# Redesigning an antibody Fv against a HicA family toxin

The target was a bacterial HicA family toxin from a type II toxin-antitoxin system.

Target sequence: MNRGDLERHLRKHGCQLAREGGRHSIGENTGNGKEAAVPRHNPVKRNTARSICNDLGIPVPPGF

Starting Fv, with each chain numbered sequentially: VH: EVQLVESGGGLVQPGRSLKLSCLASGSTFSSYLMKWIRQAPGKGLEWVASIYPDGSRIYYADTVKGRFTISRDNARNTLYLQMTSLRSEDTALYYCAASGTTGDGSPKSFWGPGTVVTVSS VL: EIVLTQSPTTMAASPGEKVTLNCLASSSVQIVTWYQQKSGASPKLWIYGTDTLASGVPNRFSGSGSGTSYSLAISSMEAEDVATYYCLHYSGSGIWTFGAGTKLELK

A model of the two together, with the target as the first chain:
Amino acid sequence: MNRGDLERHLRKHGCQLAREGGRHSIGENTGNGKEAAVPRHNPVKRNTARSICNDLGIPVPPGF
Amino acid sequence: EVQLVESGGGLVQPGRSLKLSCLASGSTFSSYLMKWIRQAPGKGLEWVASIYPDGSRIYYADTVKGRFTISRDNARNTLYLQMTSLRSEDTALYYCAASGTTGDGSPKSFWGPGTVVTVSS
Amino acid sequence: EIVLTQSPTTMAASPGEKVTLNCLASSSVQIVTWYQQKSGASPKLWIYGTDTLASGVPNRFSGSGSGTSYSLAISSMEAEDVATYYCLHYSGSGIWTFGAGTKLELK
């Protein structure tokens, strides 16, 4: 999955990238306070993207 | 769906204390990010404090730090706001608000009707 | 610390008119959320993630923006849209910042 598309999906569901780490950013769901590590590299593997969405409590992207 | 009902508001003199409660019903309270938001008469919304579902993260507006304490009792489905050293500028309608997501992942926001706090000589 | 400046403070629109309400952030933010508050009622979540309508919000509403400039638009004003609209930013440290609101009235 393109990382830019993942970021757009996160923002559309009320999440934002709050903190930066070495290999990951921290995504935060502003609606429920859940967090997930988001890889900084591109592309993001489909299973990783699915896990991020599940950890944040948002829908997986269409076609997953 | 959660329903929220605030209580504990009233008329108090400056410098006094007051404790607000917010009782939740209808859904699992422990999964919600809880907030107090106030609205002075004829004015806009002002965030006061937030507490995360497990109580581990707590945040306050600068205007209330050191005077107000937010807490939650997940076993009793209740949110609290202990207010001390009250000032006239704390006069407002105090809303309890819950944030969370539904089973479809959509964000949800639930608000009580509010409880009025008046700080006046 | 982020300050949200909403303009105009008050706006009146006739039925069928296009309405645009503005929210300017003091520095770049990632998303803006909008709340609607009708007189005598509690606020309702209206738009989240900048451009996603909350459940039950009519499709005549839209949100847009990036960086420091955000807006809420109504393609065709209706009487039921009379309310005060607040933009909101979540700062990531649990700090919530509301704009001062725009009161939308029927002309």
């Amino acid at each position: 999955m393109n990382r830019g598309d993942l970021e757009r999906h996160l923002r559309k569901h009320g999440c934002q990238l709050a903190r930066e780490g070495g290999r990951h950013s921290i995504g935060e769901n502003t609606g429920n306070g859940k967090e997930a590590a988001v890889p900084r590299h591109n592309p993001v593997k489909r299973n990783t993207a699915r896990s991020i969405c599940n950890d944040l409590g948002i829908p997986v992207p269409p076609g997953f | 769906e959660v329903q929220l009902v605030e209580s504990g508001g009233g008329l108090v003199q400056p410098g006094r204390s007051l404790k607000l409660s917010c009782l939740a019903s209808g859904s699992t309270f422990s999964s919600y990010l809880m907030k107090w938001i106030r609205q002075a008469p004829g004015k806009g919304l002002e965030w006061v404090a937030s507490i995360y579902p497990d109580g581990s993260r707590i945040y306050y507006a600068d205007t209330v730090k050191g005077r107000f304490t937010i807490s939650r009792d997940n076993a009793r489905n209740t949110l609290y706001l202990q207010m001390t050293s009250l000032r006239s500028e704390d006069t407002a309608l105090y809303y309890c608000a819950a944030s969370g997501t539904t089973g479809d992942g959509s964000p949800k926001s639930f608000w009580g009707p509010g409880t009025v706090v008046t700080v006046s000589s | 610390e982020i300050v949200l400046t909403q303009s105009p403070t008050t706006m009146a629109a006739s039925p069928g008119e296009k309405v645009t309400l503005n929210c300017l952030a003091s520095s770049s933010v990632q998303i803006v959320t909008w709340y609607q508050q009708k007189s005598g009622a509690s606020p309702k979540l209206w738009i989240y993630g900048t451009d996603t309508l909350a459940s039950g919000v009519p499709n005549r509403f839209s949100g847009s923006g990036s960086g420091t400039s955000y807006s809420l638009a109504i393609s065709s004003m209706e009487a039921e849209d009379v309310a005060t609209y607040y933009c909101l930013h979540y700062s990531g440290s649990g700090i919530w910042t509301f704009g001062a609101g725009t009161k939308l009235e029927l002309k």

All structures and outcomes here were computed predictions, not laboratory measurements.

## Round 1: heavy R57D

Heavy Arg57, in CDR-H2, formed salt bridges with target Glu28 and Glu35 and lay near the like-charged target Arg19. The R57D variant, built from the starting design, was predicted to be a far weaker binder.

It could not be placed confidently on the target. Aspartate probably turned attraction to the glutamates into repulsion. The starting design remained the parent sequence.

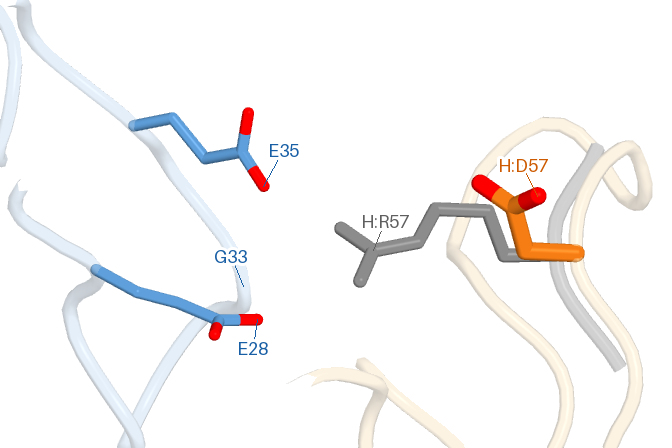
Heavy R57D laid onto the parent's pose beside target Glu28, Gly33 and Glu35, with the old side chain gray, the new one orange and the target blue. Only one of the repeated predictions is pictured each time, with dashes for its possible hydrogen bonds; the description keeps to bonds found in a majority of the models.

## Round 2: light I31E and Y90S

Light Ile31, in CDR-L1, rested against target Arg11 and Gly14. Light Tyr90, in CDR-L3, hydrogen-bonded to target Glu28, touched Thr30 and used its backbone to bond with Gln16. Together, I31E and Y90S badly hurt predicted binding.

No reliable pose emerged. Losing the aromatic ring or putting a charge at a packing position could have been responsible, but neither change was tested alone.

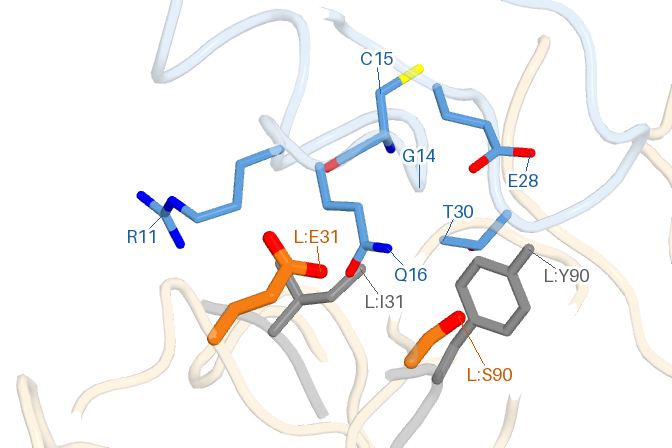
Light I31E and Y90S with target Arg11, Gly14, Gln16, Glu28 and Thr30.

## Round 3: heavy G105L

Heavy Gly105, in CDR-H3, only grazed target Gly57, Ile58 and Pro59. Against the parent sequence, G105L was predicted to leave the antibody a much poorer binder.

The pose became uncertain, which such faint contacts did not explain. The loop may have needed glycine's small size or backbone freedom.

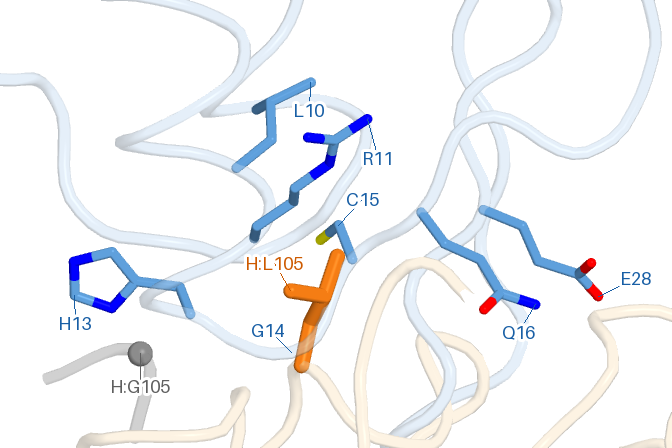
Heavy G105L laid onto the parent's pose, with target residues including Arg11, His13 and Gly14.

## Round 4: heavy L33I

Heavy Leu33, in CDR-H1, brushed target Thr30. For L33I, the computed verdict was beneficial, and this variant became the parent sequence.

Heavy Ile33 settled against target Asn32. Heavy Arg57 gained a hydrogen bond to the backbone of target Gly33, and heavy Thr101 bonded to target Asn32, while heavy Ser99 lost its packing against target Gly31. Moving the side chain's branch nearer the backbone may have improved the fit around this target loop.

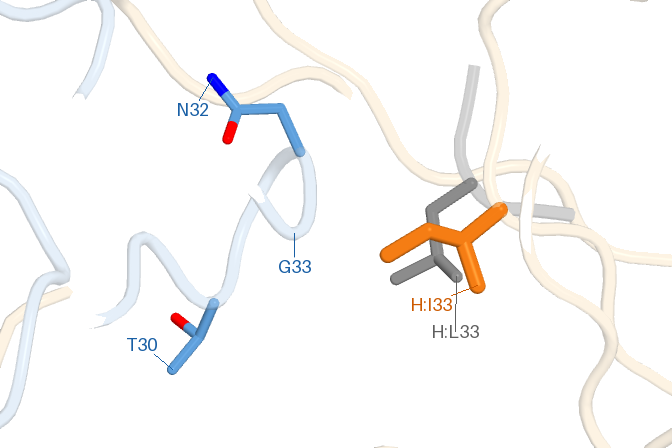
Heavy L33I with target Thr30, Asn32 and Gly33.

## Round 5: light G49L and Y90F

Light Gly49, in CDR-L2, lay just within reach of target Arg11, Lys12 and Gly14, while light Tyr90 hydrogen-bonded to target Glu28. In modelled binding, G49L with Y90F was a large step backward.

The prediction gave no dependable complex. Phenylalanine lacks tyrosine's hydrogen-bonding hydroxyl, and leucine adds bulk beside the target helix, so either change could have contributed.

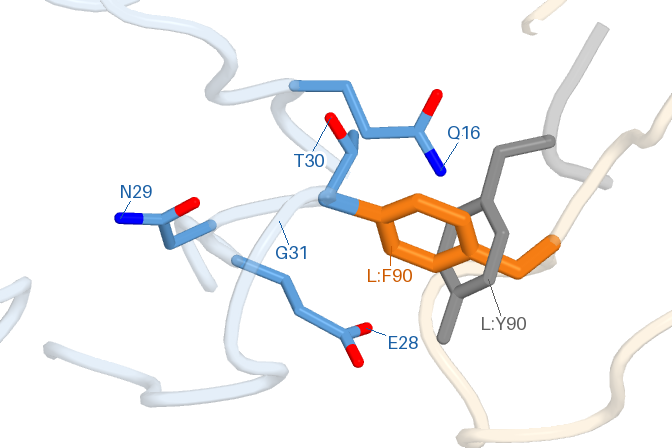
Light Y90F with target Gln16 and Glu28 through Gly31.

## Round 6: heavy R57H

Heavy Arg57 now paired with target Glu35 and hydrogen-bonded to the backbone of target Gly33. The R57H substitution sharply reduced predicted affinity.

The new contacts could not be read with confidence. Histidine's short, mostly neutral ring was plausibly a poor substitute for a flexible polar side chain.

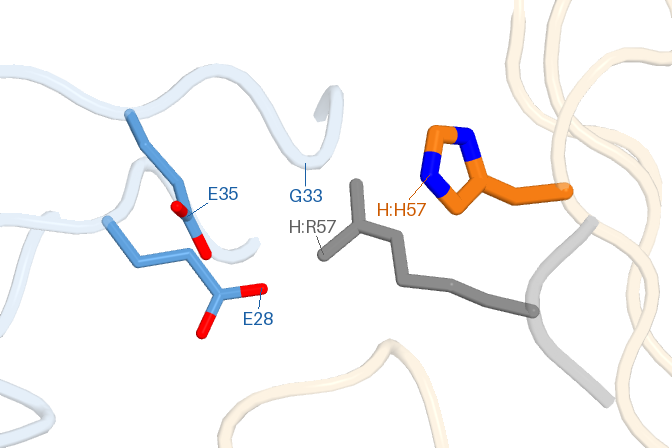
Heavy R57H with target Glu28, Gly33 and Glu35.

## Round 7: heavy R57Y and G105Y

Heavy Arg57 held target Gly33 and Glu35, while heavy Gly105 skimmed target Gly57 and Ile58. The variant with R57Y and G105Y was predicted to be by far the weaker binder.

It had no convincing pose. Both positions had already responded badly to single changes, and a bulky ring might have been hard to accommodate at either.

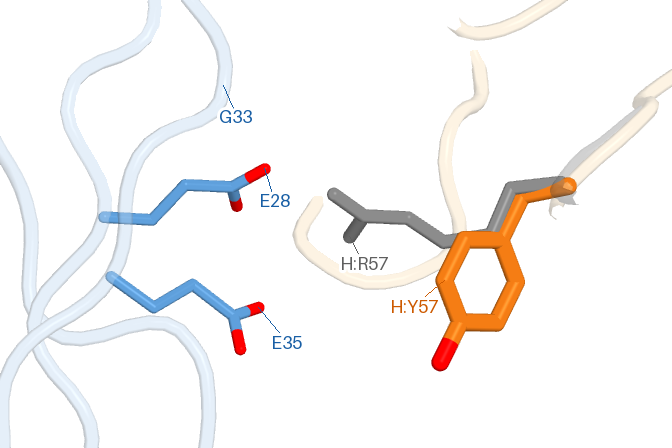
Heavy R57Y laid onto the parent's pose near target Glu28, Gly33 and Glu35.

## Round 8: heavy P107I and light S93R

Heavy Pro107, in CDR-H3, had no consistent contact with the target, and light Ser93, in CDR-L3, scarcely reached target Glu28. Evaluated together, P107I and S93R helped predicted binding, and both joined heavy L33I in the parent sequence.

Heavy Ile107 lay against target His13 and Gly14, whereas light Arg93 found no lasting partner. Heavy Ile33 added packing with target Thr30 and Gly31 and a backbone hydrogen bond to Gly31, while heavy Gly100 and Thr101 lost their bonds to that loop. The added packing was a plausible source of the gain, though neither change could be credited alone.

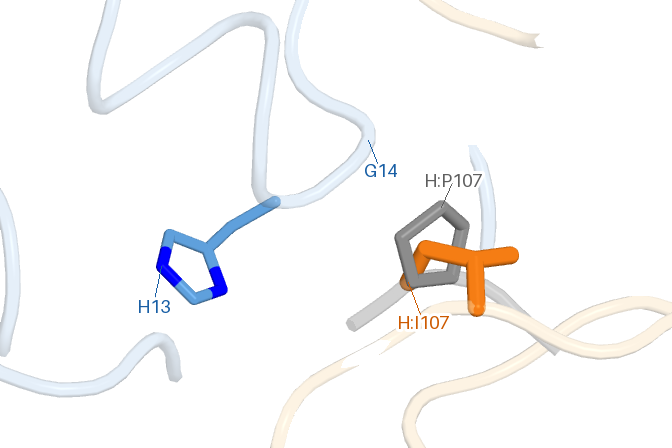
Heavy P107I beside target His13 and Gly14, with the earlier binder laid onto the new pose.

## Round 9: light G49D

Light Gly49 now made only glancing contact with target Arg11. Against the new parent sequence, G49D was predicted to make a much poorer binder.

Aspartate did form a salt bridge with target Arg11, but the pose shifted. Light Ile31 lost its packing with that arginine, light Tyr48 its bond to target Lys12, and heavy Ile33 its packing with target Thr30. Accommodating the new charge pair apparently cost more than it returned.

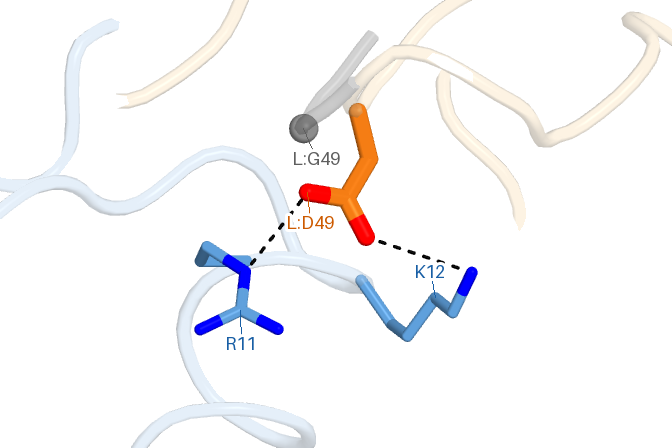
Light G49D with target Arg11 and Lys12.

## Round 10: light G49D and W96S

Light Gly49 bordered target Arg11, and light Trp96, in CDR-L3, leaned on target Thr30. For G49D with W96S, the computed verdict was strongly detrimental.

Light Asp49 touched target Arg11 without a salt bridge, and light Ser96 made no consistent contact. The pose moved, costing heavy-chain contacts with target Glu28, Thr30 and Gly33. Since G49D was damaging alone, the tryptophan's own value remained unclear.

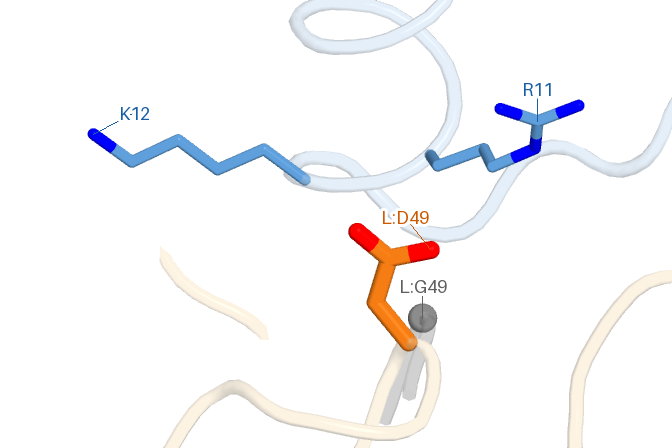
Light G49D in the double variant, with target Arg11 and Lys12.

## Round 11: light Y48N

Light Tyr48, a framework residue, lay against target Lys12 and Gly14 and hydrogen-bonded to the Lys12 backbone. In predicted binding, Y48N was neither a gain nor a loss, and it was not carried forward.

Asparagine kept the hydrogen bond without the packing, suggesting that the polar contact mattered more than the ring.

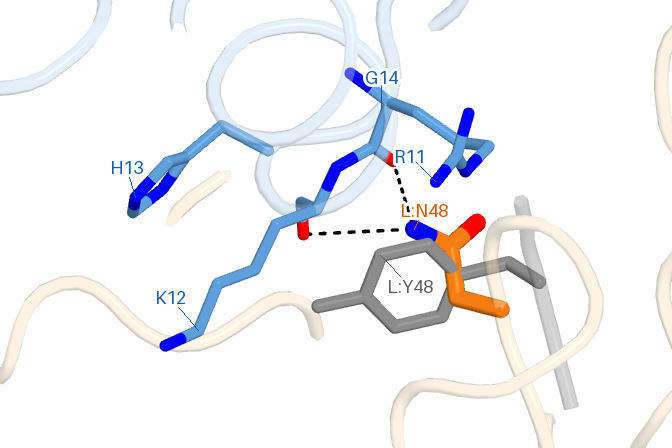
Light Y48N with target Arg11 through Gly14.

## Round 12: light I31Q

Light Ile31 sat against target Arg11 and Gln16. The I31Q substitution was about neutral for predicted affinity, so the parent sequence kept isoleucine.

Glutamine preserved the packing and added a hydrogen bond to the backbone of target Cys15. That bond may only have repaid the cost of taking an amide out of water.

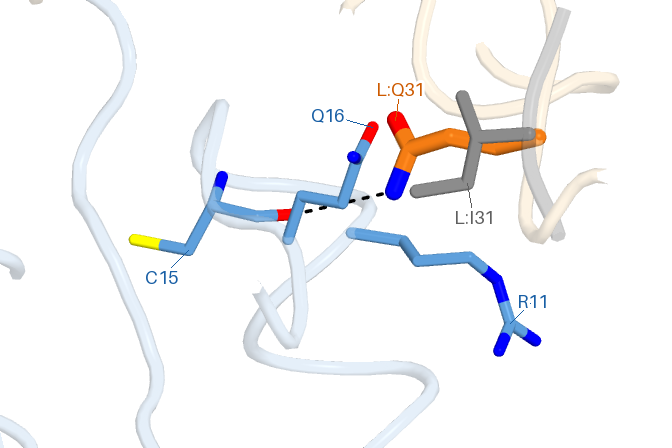
Light I31Q with target Arg11, Cys15 and Gln16.

## Round 13: light Y48M and G49W

Light Tyr48 bonded to the backbone of target Lys12, while light Gly49 grazed target Arg11. Built from the parent sequence, the variant with Y48M and G49W was modelled as a far weaker binder.

Tryptophan spread across target Arg11, Lys12 and Gly14, but methionine held no stable contact. Light Gln30 lost its bond to target Leu17, and light Ile31 and heavy Ile33 lost packing. Crowding at the helix, the missing Lys12 bond, or both may have been responsible.

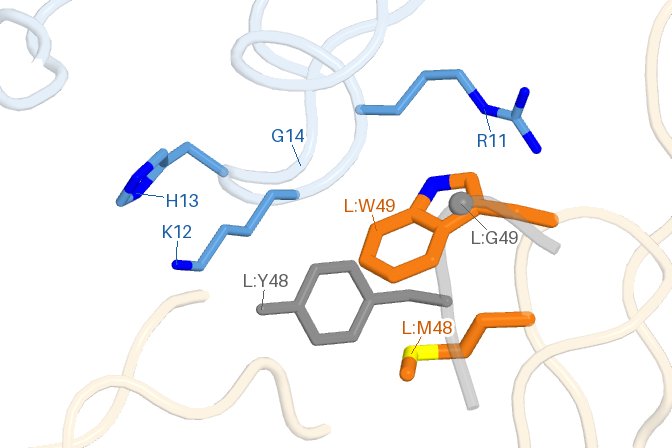
Light Y48M and G49W with target Arg11 through Gly14.

## Round 14: heavy I33L and R57Q

Heavy Ile33 lined target Thr30 through Gly33, and heavy Arg57 engaged target Gly33 and Glu35. The reversion I33L, combined with R57Q, neither helped nor hurt predicted binding appreciably, and the parent sequence stood.

Leucine retained packing only with target Asn32, and glutamine just reached target Glu35. Some packing elsewhere disappeared, but heavy Ser99, Gly100 and Thr101 gained hydrogen bonds to target Gly31 and Asn32. These may have compensated, since the salt bridge proved dispensable in this combination.

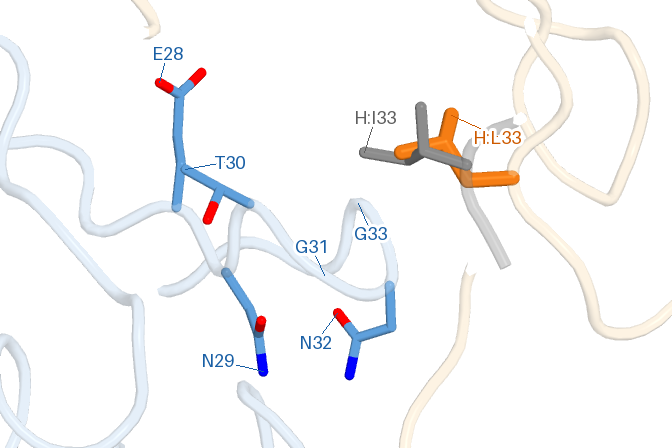
Heavy I33L with target Glu28 through Gly33.

## Round 15: heavy I33R

Besides packing along the target loop, heavy Ile33 shared a backbone hydrogen bond with target Gly31. I33R was predicted to leave the antibody a far poorer binder.

Arginine kept that bond and its contact with target Asn32, and formed a salt bridge with target Glu28. However, heavy Tyr52 lost its packing with Glu28, heavy Arg57 its bond to target Gly33, and light Trp96 its packing with target Thr30. The long side chain probably disturbed a region that suited compact isoleucine or leucine.

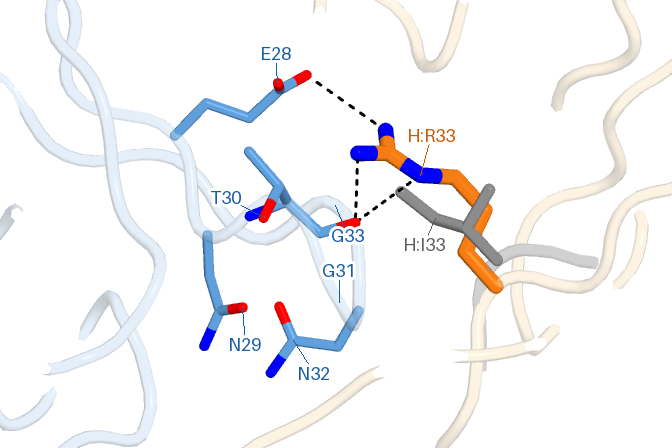
Heavy I33R with target Glu28 through Gly33.

## Round 16: heavy Y32H and light G49S

Heavy Tyr32, in CDR-H1, brushed target Gly31, as light Gly49 did target Arg11. For Y32H with G49S, the computed verdict was detrimental, though less severely than for G49D.

Histidine stayed at the fringe of the interface, while serine met target Arg11 and hydrogen-bonded to its backbone. Light Gln30 lost its bond to target Leu17, and heavy Ile33 and light Trp96 lost packing with target Thr30. This resembled other replacements of light Gly49, although the histidine's role was not isolated.

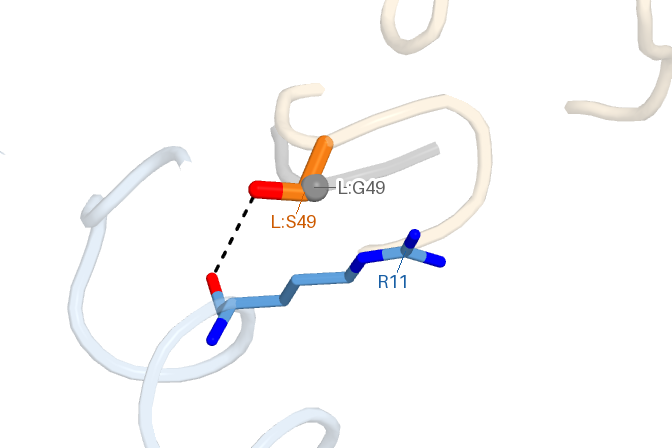
Light G49S with target Arg11.

## Round 17: heavy S31Q

Heavy Ser31, in CDR-H1, made marginal contact with target Gly31 and Asn32. In modelled binding, S31Q was neither a gain nor a loss, and it was not kept.

Glutamine touched the same residues just as faintly, suggesting that this side chain contributed little.

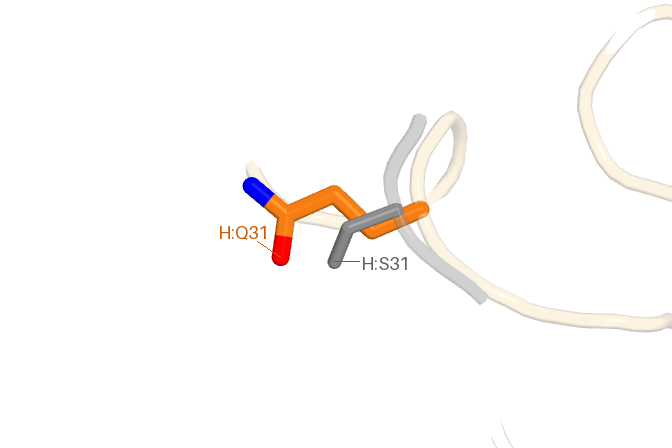
Heavy S31Q, with no target residue close enough to be drawn.

## The final design

The best design came from round 8 and carried heavy L33I, heavy P107I and light S93R. It was predicted to bind far better than the starting design, with a confidently modelled interface.

Final sequence: VH: EVQLVESGGGLVQPGRSLKLSCLASGSTFSSYIMKWIRQAPGKGLEWVASIYPDGSRIYYADTVKGRFTISRDNARNTLYLQMTSLRSEDTALYYCAASGTTGDGSIKSFWGPGTVVTVSS VL: EIVLTQSPTTMAASPGEKVTLNCLASSSVQIVTWYQQKSGASPKLWIYGTDTLASGVPNRFSGSGSGTSYSLAISSMEAEDVATYYCLHYSGRGIWTFGAGTKLELK

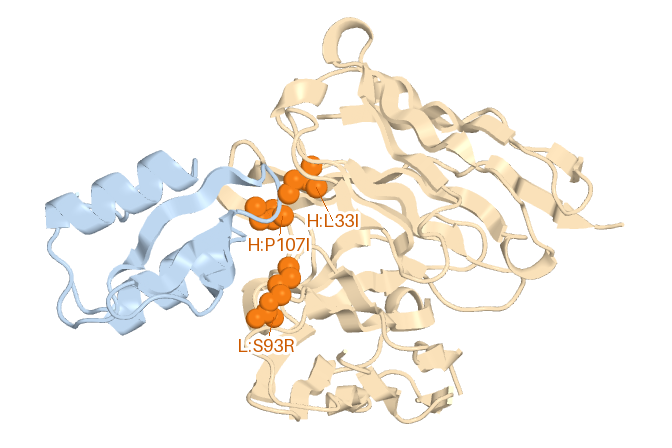
The final complex, with the target pale blue, the binder pale orange and the changed side chains as orange spheres.

## What this target wants from a binder

Along the target's Thr30 to Gly33 stretch, the predictions favored a compact hydrophobic side chain at heavy position 33, preferably isoleucine, supported by heavy Pro53 and light Trp96. Heavy Tyr52 and light Tyr90 offered packing and hydrogen bonds to target Glu28, while heavy Arg57 paired with target Glu35. Glutamine could replace that arginine alongside heavy I33L, but variants with an acid or a ring there fared poorly.

Around the target helix and the strand following it, the favored design placed hydrophobic heavy Ile107, tested only with light S93R, against target His13 and Gly14. Light Gln30 bonded to the backbone of target Leu17. Light position 31 accepted isoleucine or glutamine, and light position 48 accepted tyrosine or asparagine, both able to bond to the backbone of target Lys12.

The predictions also favored keeping glycine at light position 49 and heavy position 105, since every variant replacing either fell behind. They argued against adding a salt bridge at the expense of neighboring contacts, as happened with light G49D and heavy I33R.